The target is 1-acyl-sn-glycerol-3-phosphate acyltransferase from Actinomycetota.

Target sequence: MSTSIADESVSPEEWTEAVSERRGWKLYQTVRLILRPLRWWARVQSKGLEYLPATGPALIVSNHDSWLDPLAMIEVMMWKKRQLRFLAKHTLWKFRPLAWIMDQAAQIPIRRGEGDTGALDAAAEAAGRGEMIGIFPEGTLSRGTVLRARKGVSRLARACPGVPVVLVAVTGSSDLKRFPKRPQVTVEFFEPAGGQMGTDEDPQEFSQRLLDEIRTKAPRTR

Starting minibinder sequence: QYRLLLKAGDSKVFVNPENKTIMLVRGGKVYFMPLEEFKEIRRKYTKEEAVEIVVRRALEARRQ

A model of the two together, with the target as the first chain:
Amino acid sequence: MSTSIADESVSPEEWTEAVSERRGWKLYQTVRLILRPLRWWARVQSKGLEYLPATGPALIVSNHDSWLDPLAMIEVMMWKKRQLRFLAKHTLWKFRPLAWIMDQAAQIPIRRGEGDTGALDAAAEAAGRGEMIGIFPEGTLSRGTVLRARKGVSRLARACPGVPVVLVAVTGSSDLKRFPKRPQVTVEFFEPAGGQMGTDEDPQEFSQRLLDEIRTKAPRTR
Amino acid sequence: QYRLLLKAGDSKVFVNPENKTIMLVRGGKVYFMPLEEFKEIRRKYTKEEAVEIVVRRALEARRQ
């Protein structure tokens, strides 16, 4: 019976320092400047912002139909003053100008097909700082094809129990192919209808039901 | 909201009663565990032993 609870309040600054220094917030603001031309040209709208936690971490799970998707999501997150860090393919870091941009945006590199514990470690640290982590259950750009869900979403959810999963449907991002017409991109937030990951739920089934819900709102177009 | 629950060596354990989880912070690394699981561990082990068990189980879960 060692139930004595240390009654020490932890300030927001001490909490952040105890977990790890908040990575790249000032550099993330630099991304806002880079995104100004996109903001002017693309009409980004949102729905369901009430489902996005005002504070604290969240796992943001989204479809991926266009390279514009993560940019639109980051734009909407900046409206709420929240930092969004995607788990992105490490090969994007091989091209140095892109690697610099990804680092300014504090993105998390991952290697596909291996148990990359480093990426899960980084995601847990970001969640511990109260940040949001973005992941695409399809694992790659769909490019108009039907892709199956990958287990990465489930592994992330298990690494961060208690962190809510919020679904995002991004539509209209493929309209970039109609340049110079201005795309109208909608970023819709919603909760999983089947709830958070169950204790005994199969990881593949969890990832797939999330993708199915997202694709109900963001169906593939031909 | 996480609040400090205990300290053991260079580890700090925080609790969030709303989502019933604990967060262990050690050397910049972060480990999560459900609160009820942590309570079961603490019933059987000292705080120093419990912290090591939390880290071990969190790492095992990440390998799944």
């Amino acid at each position: 019976m060692s139930t004595s609870i240390a009654d020490e309040s932890v300030s927001p600054e001490e909490w952040t320092e105890a977990v790890s220094e908040r990575r790249g917030w000032k550099l993330y603001q630099t991304v806002r400047l880079i995104l100004r031309p996109l903001r002017w040209w693309a009409r980004v709208q949102s729905k369901g912002l009430e489902y996005l936690p005002a504070t604290g971490p969240a796992l943001i799970v989204s479809n991926h139909d266009s390279w514009l998707d993560p940019l639109a999501m980051i734009e909407v997150m900046m409206w709420k003053k929240r930092q969004l860090r995607f788990l992105a393919k490490h090969t994007l870091w091989k091209f140095r100008p892109l690697a610099w941009i990804m680092d300014q945006a504090a993105q998390i590199p991952i290697r596909r097909g291996e148990g990359d514990t480093g990426a899960l470690d980084a995601a847990a640290e970001a969640a511990g700082r109260g940040e949001m982590i973005g992941i695409f259950p399809e694992g790659t750009l769909s490019r108009g094809t039907v892709l199956r869900a990958r287990k990465g979403v489930s592994r992330l959810a298990r690494a961060c129990p208690g962190v809510p999963v919020v679904l995002v449907a991004v539509t209209g991002s493929s309209d970039l192919k109609r340049f110079p017409k201005r795309p109208q991109v909608t970023v819709e937030f919603f909760e999983p209808a089947g709830g958070q990951m169950g204790t005994d739920e199969d990881p593949q089934e969890f990832s797939q039901r999330l993708l199915d819900e997202i694709r109900t709102k963001a169906p593939r177009t031909r | 909201q996480y609040r400090l629950l205990l300290k053991a060596g260079d580890s700090k354990v925080f609790v969030n009663p709303e989502n019933k989880t604990i967060m262990l912070v050690r050397g910049g690394k972060v480990y999560f565990m459900p609160l009820e699981e942590f309570k079961e561990i603490r019933r059987k082990y000292t705080k120093e032993e419990a912290v090591e068990i939390v880290v071990r189980r969190a790492l095992e879960a990440r390998r799944q």

All structures and binding effects described here are computational predictions, not experimental measurements.

The binder replacement V30H is expected to weaken binding. In the starting design, which serves as the parent, Val30 on strand 4 rests against target Ala124, Glu125 and Gly128. The variant cannot be placed reliably, but a larger, polar ring plausibly fits this helical surface less well than valine.

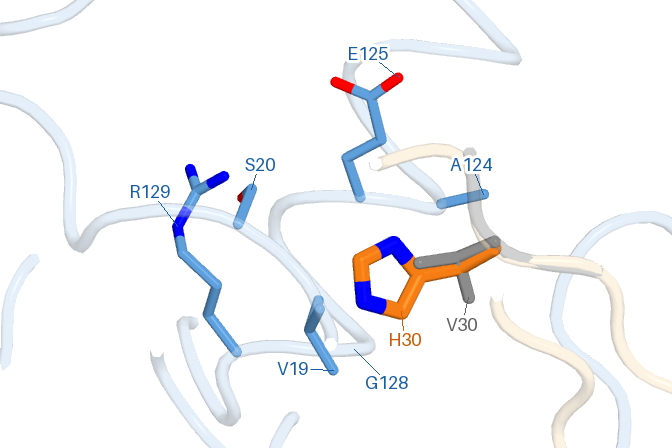
V30H on the parent's pose near target Ala124, Glu125 and Gly128, with the old side chain gray, the new one orange and target residues blue. Here and below, any dashes link polar atoms that lie close in one sampled model; a bond that most other predictions lack is treated as absent in the text.

For R3H/K12R/F32G, the predicted outcome is a loss of affinity. Binder Arg3 and Lys12 contribute little contact, whereas Phe32 on strand 4 covers target Ala124, Ala127, Cys160 and Pro161. Removing that ring is the likeliest cause, although the replacements are not separated and the new pose is uncertain.

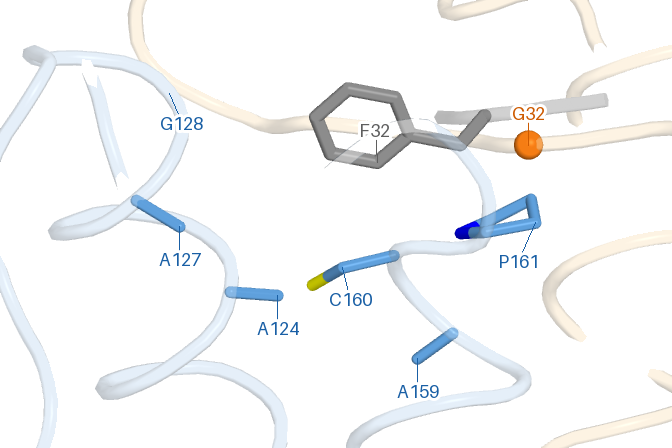
F32G beside target Ala124, Ala127, Cys160 and Pro161.

With Y2F/R3Q/R62Q, modelled binding deteriorates relative to the parent. Binder Tyr2 originally touches target Trp15, while Arg62 on binder helix 2 lies against target Leu120, forms a salt bridge with Asp121 and hydrogen bonds through its backbone to Arg155. Glutamine cannot keep the salt bridge, which may explain the loss, but no dependable pose confirms this.

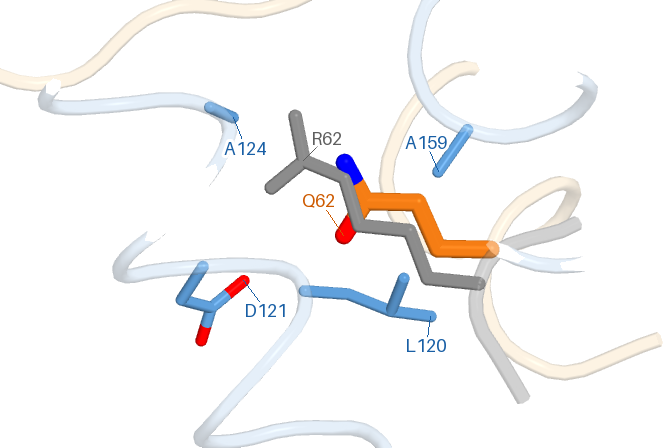
R62Q beside target Leu120 and Asp121.

F32Y is expected to weaken binding. It adds only a hydroxyl to the binder's ring, yet leaves the complex poorly defined. The largely nonpolar target patch between Ala127 and Pro161 may offer that group neither room nor a hydrogen-bonding partner.

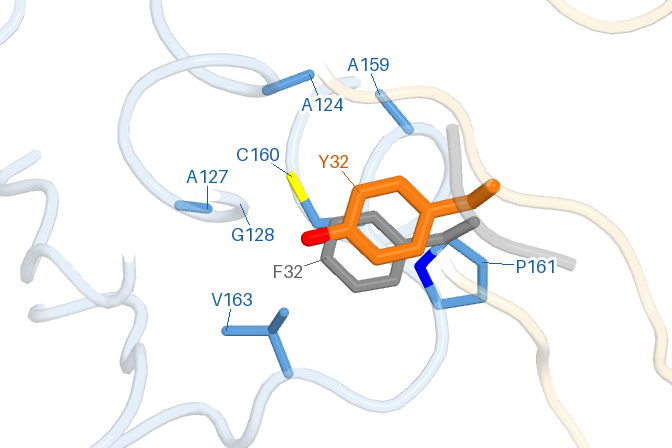
F32Y among target Ala124, Ala127, Cys160, Pro161 and Val163.

For K7A, the prediction is essentially no change in affinity. Neither lysine nor alanine at this site on binder strand 1 engages the target consistently. The starting design remains the parent.

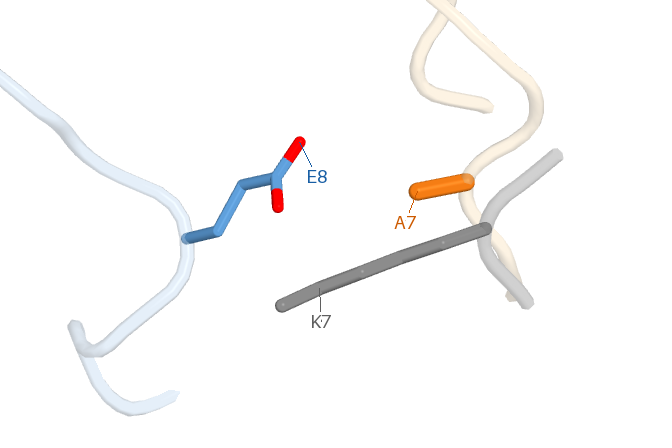
K7A near target Glu8.

With P34L, modelled binding improves, and this design becomes the parent. Proline on binder strand 4 only grazes target Pro161, whereas the longer, nonpolar leucine packs against it. The binder shifts, and its Asn19 loses both packing and a hydrogen bond with the backbone of target Gly162. The new fit appears to outweigh that cost.

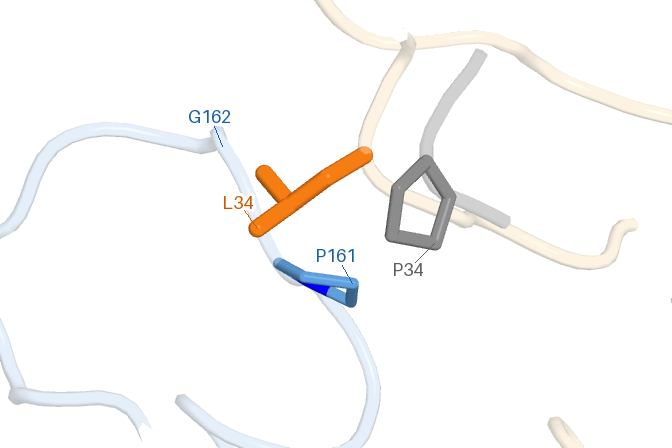
P34L beside target Pro161 and Gly162.

N19S is expected to leave binding about as it is, and is not kept. Asparagine in this binder loop skims target Gly162 and Pro164, while serine settles against Gly162. As the pose shifts, binder Tyr2 meets target Trp15 and binder Thr21 meets target Pro161, but Leu34 loses its contact there. These changes may cancel.

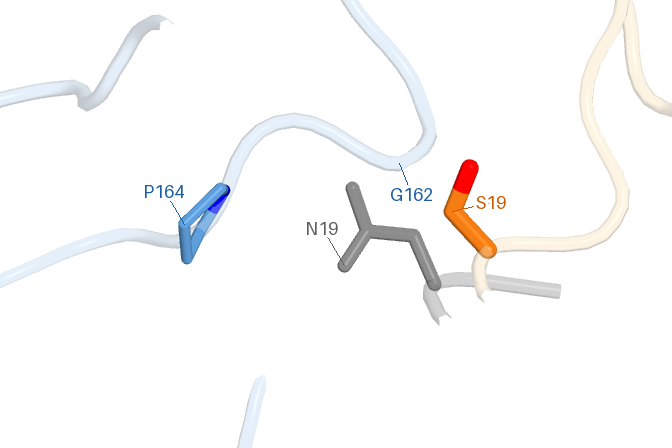
N19S near target Gly162 and Pro164.

For K7E/T21S/R62D, the predicted outcome is a large loss of affinity. In the parent, Lys7 has no stable target partner and Thr21 makes only marginal contact, but Arg62 pairs with target Asp121 and rests on Ala159. Aspartate would put like charges together, a plausible cause, although the variant has no reliable pose.

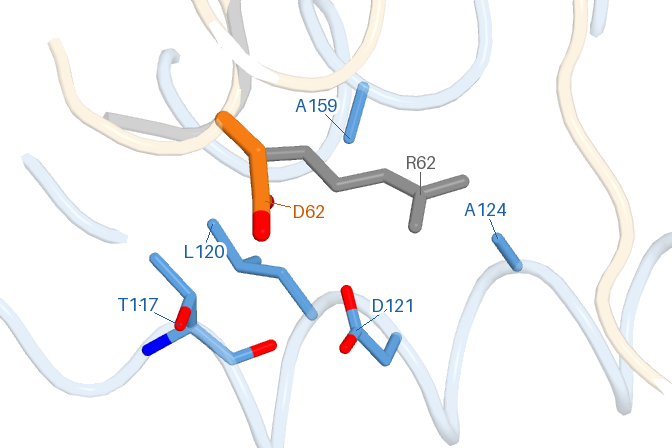
R62D on the parent's pose, near target Leu120, Asp121 and Ala159.

With V25R/L34P/A50V, modelled binding deteriorates sharply. The design gives up the favorable Leu34 and puts a bulky, charged residue on strand 3, where Val25 just reaches target Trp15. Binder Ala50 has no lasting target contact. The reversion probably contributes, but the uncertain structure leaves each replacement's share unresolved.

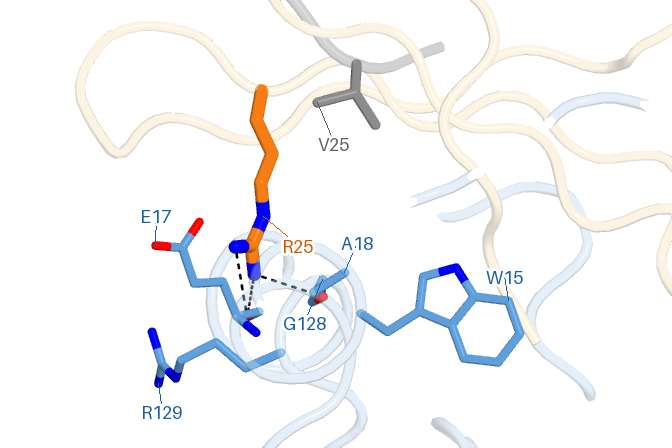
V25R near target Trp15, Glu17, Ala18 and Arg129.

N19S/F32T/R63N is expected to weaken binding greatly. No clear pose emerges, but N19S alone is roughly neutral and binder Arg63 has no regular partner, so suspicion falls on F32T. Threonine is probably too small and polar to replace a ring spanning target Ala124, Ala127, Cys160, Pro161 and Val163.

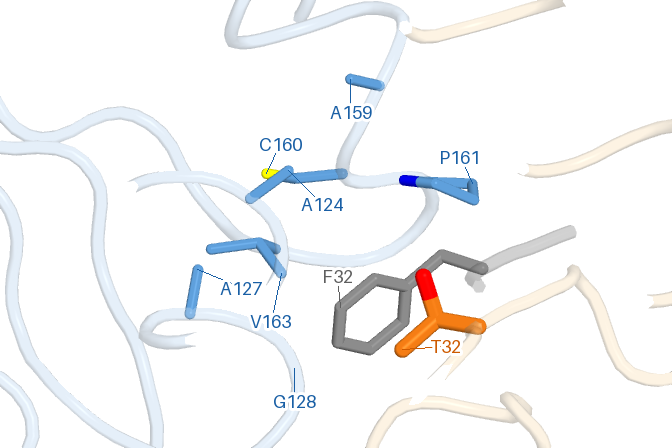
F32T among target Ala124, Ala127, Cys160, Pro161 and Val163.

For R62H, the prediction is a large loss of affinity, this time attributable to binder position 62 alone. The variant's contacts are uncertain, but histidine is shorter than arginine and mostly uncharged, so it is unlikely to sustain the salt bridge to target Asp121.

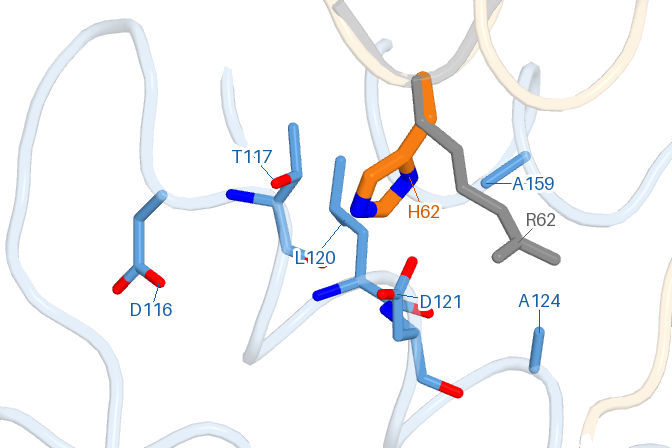
R62H on the parent's pose, near target Leu120, Asp121 and Ala159.

With K12H/R62E/Q64L, modelled binding falls far below that of the parent. Binder Lys12 has no persistent contact, and Gln64 only brushes target Arg155 and Arg158. Although the variant cannot be positioned with confidence, repulsion between its Glu62 and target Asp121 would fit the other results at this position.

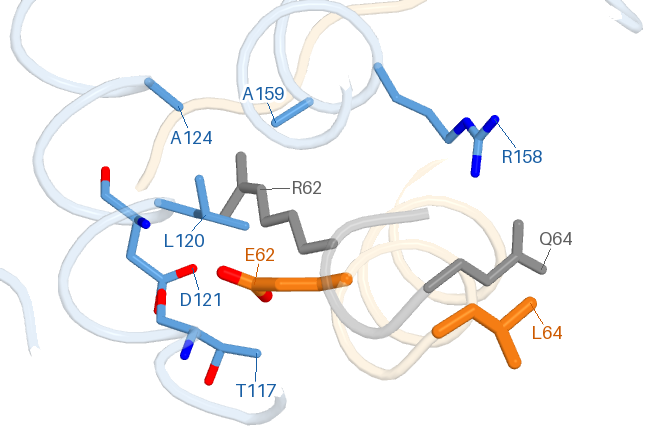
R62E and Q64L on the parent's pose, near target Asp121, Arg158 and Ala159.

T21N is expected to improve binding greatly, and the design becomes the parent. Threonine on binder strand 3 scarcely reaches target Pro161 and Gly162. Asparagine, whose amide extends farther, hydrogen bonds to the Pro161 backbone and lies against Gly162. The pose also shifts, bringing binder Tyr2 onto target Val19 and Pro57, and binder Arg3 onto target Trp15, so the benefit may be spread across the interface.

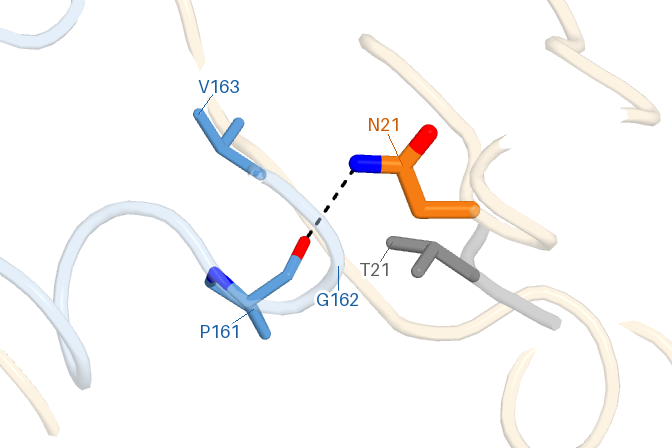
T21N beside target Pro161, Gly162 and Val163.

For L4Y/N19Y/R42Y, the predicted outcome is a gain of affinity, and all three replacements pass into the parent. On binder strand 1, Tyr4 keeps leucine's contact with target Val10 and adds Trp15. Binder Tyr19 reaches where asparagine does not, hydrogen bonding to the backbones of target Thr55 and Pro57 and packing against Pro57 and Pro164, good partners for an aromatic ring. Position 42 on binder helix 1 trades target Ile5 for Met1, and binder Leu5 loses a backbone hydrogen bond with target Asp7. Tyr19 shows the most substantial change in contacts, but its contribution is not isolated.

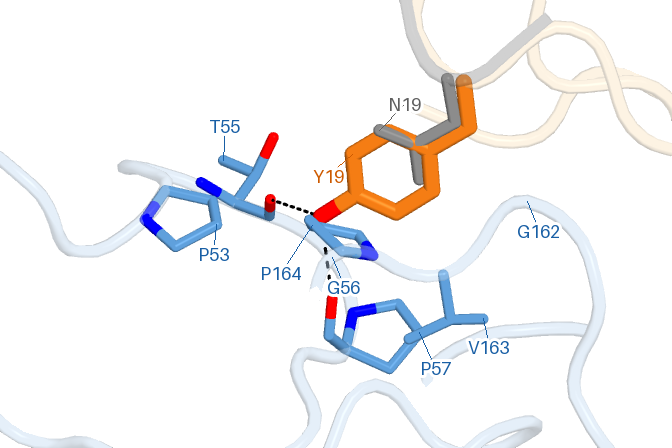
N19Y among target Thr55, Pro57, Gly162 and Pro164.

With M23E, modelled binding deteriorates. Methionine on binder strand 3 contacts target Val19 and Gly128, whereas glutamate retains only a glancing contact with Gly128. This uncharged spot seems to suit a flexible hydrophobic chain better than a carboxylate, which is costly to remove from water.

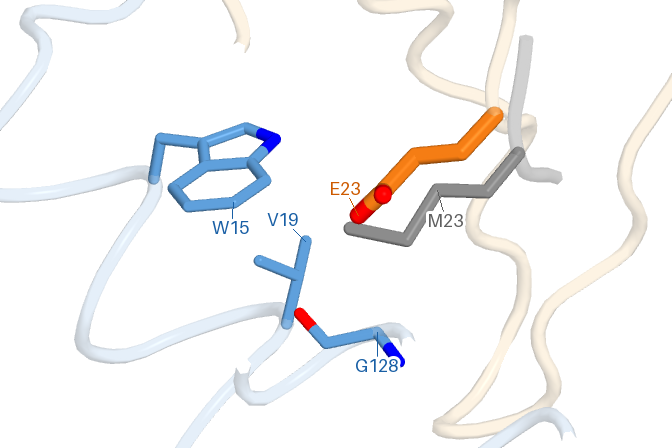
M23E near target Trp15, Val19 and Gly128.

The reversion N21T is expected to weaken binding greatly. Here threonine also hydrogen bonds to the backbone of target Pro161, so the presence of that bond cannot alone explain asparagine's advantage. Packing against target Gly162 disappears and binder Phe14 leaves target Val19, although binder Arg62 gains target Ala159. Asparagine may seat the binder better, but these modest differences do not fully explain so large an effect.

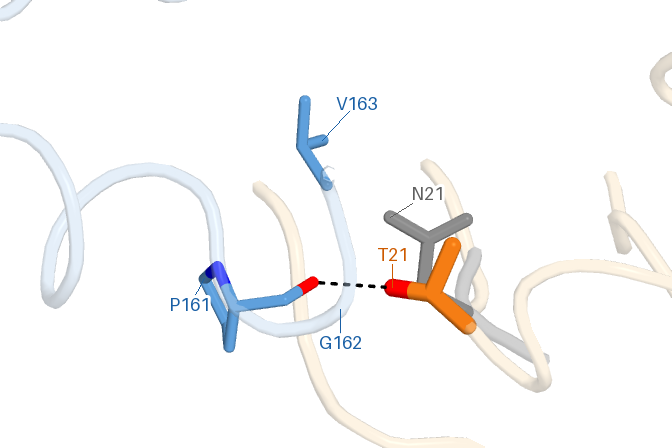
N21T beside target Pro161, Gly162 and Val163.

For F38Y/Y42R/A61L, the prediction is little change in affinity, and the parent is retained. Binder positions 38 and 42 both lose contact with target Met1, while position 61 stays at the fringe of target Arg158. Their contacts with the target's N terminus thus appear dispensable, which suggests that the earlier gain owes more to Tyr4, Tyr19 or both than to Tyr42.

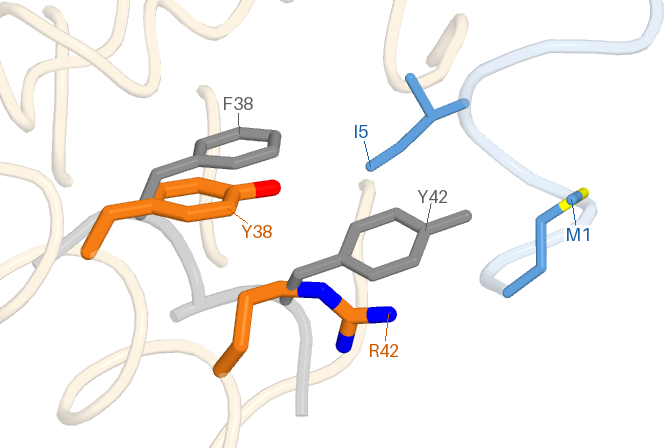
Y42R and F38Y near target Met1 and Ile5.

With R3F, modelled binding holds about steady, and the replacement is not kept. Arginine on binder strand 1 makes only slight contact with target Trp15, and phenylalanine does no more with target Ser9, consistent with a peripheral position.

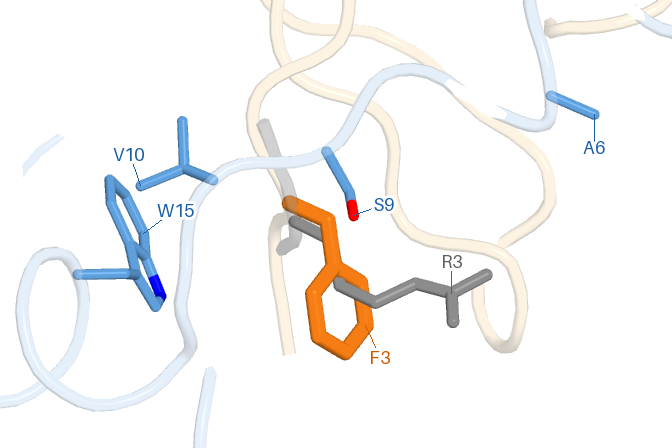
R3F near target Ser9, Val10 and Trp15.

The best design overall carries L4Y/N19Y/T21N/P34L/R42Y. It is predicted to bind far better than the starting design, and its interface is modelled with confidence.

Final sequence: QYRYLLKAGDSKVFVNPEYKNIMLVRGGKVYFMLLEEFKEIYRKYTKEEAVEIVVRRALEARRQ

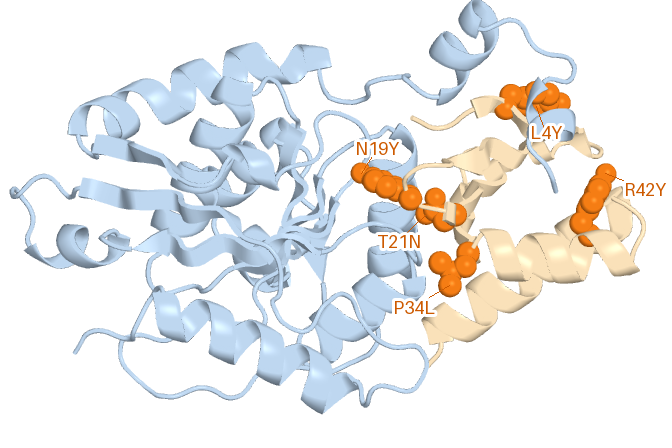
The whole final complex, with the target pale blue, the binder pale orange and the side chains that differ from the start as orange spheres.

The predictions favor a binder whose strands present a nonpolar face to this target: Phe32 over target Ala124, Ala127, Cys160 and Pro161, a compact Val30 against the target helix, Met23 at target Val19 and Gly128, and Leu34 at target Pro161. Beside that face, they favor the long, positive Arg62 opposite target Asp121 and the amide of Asn21 against target Pro161 and Gly162. Tyrosines at binder positions 4 and 19 extend the interface toward target Trp15 and Pro57, respectively, though they are supported only in combination. Binder positions 3, 7, 38, 42 and 61 appear more tolerant. The predictions argue against histidine at 30, glutamate at 23, threonine at 21, proline at 34, a small or hydroxyl-bearing residue at 32, and a shorter neutral or acidic residue at 62.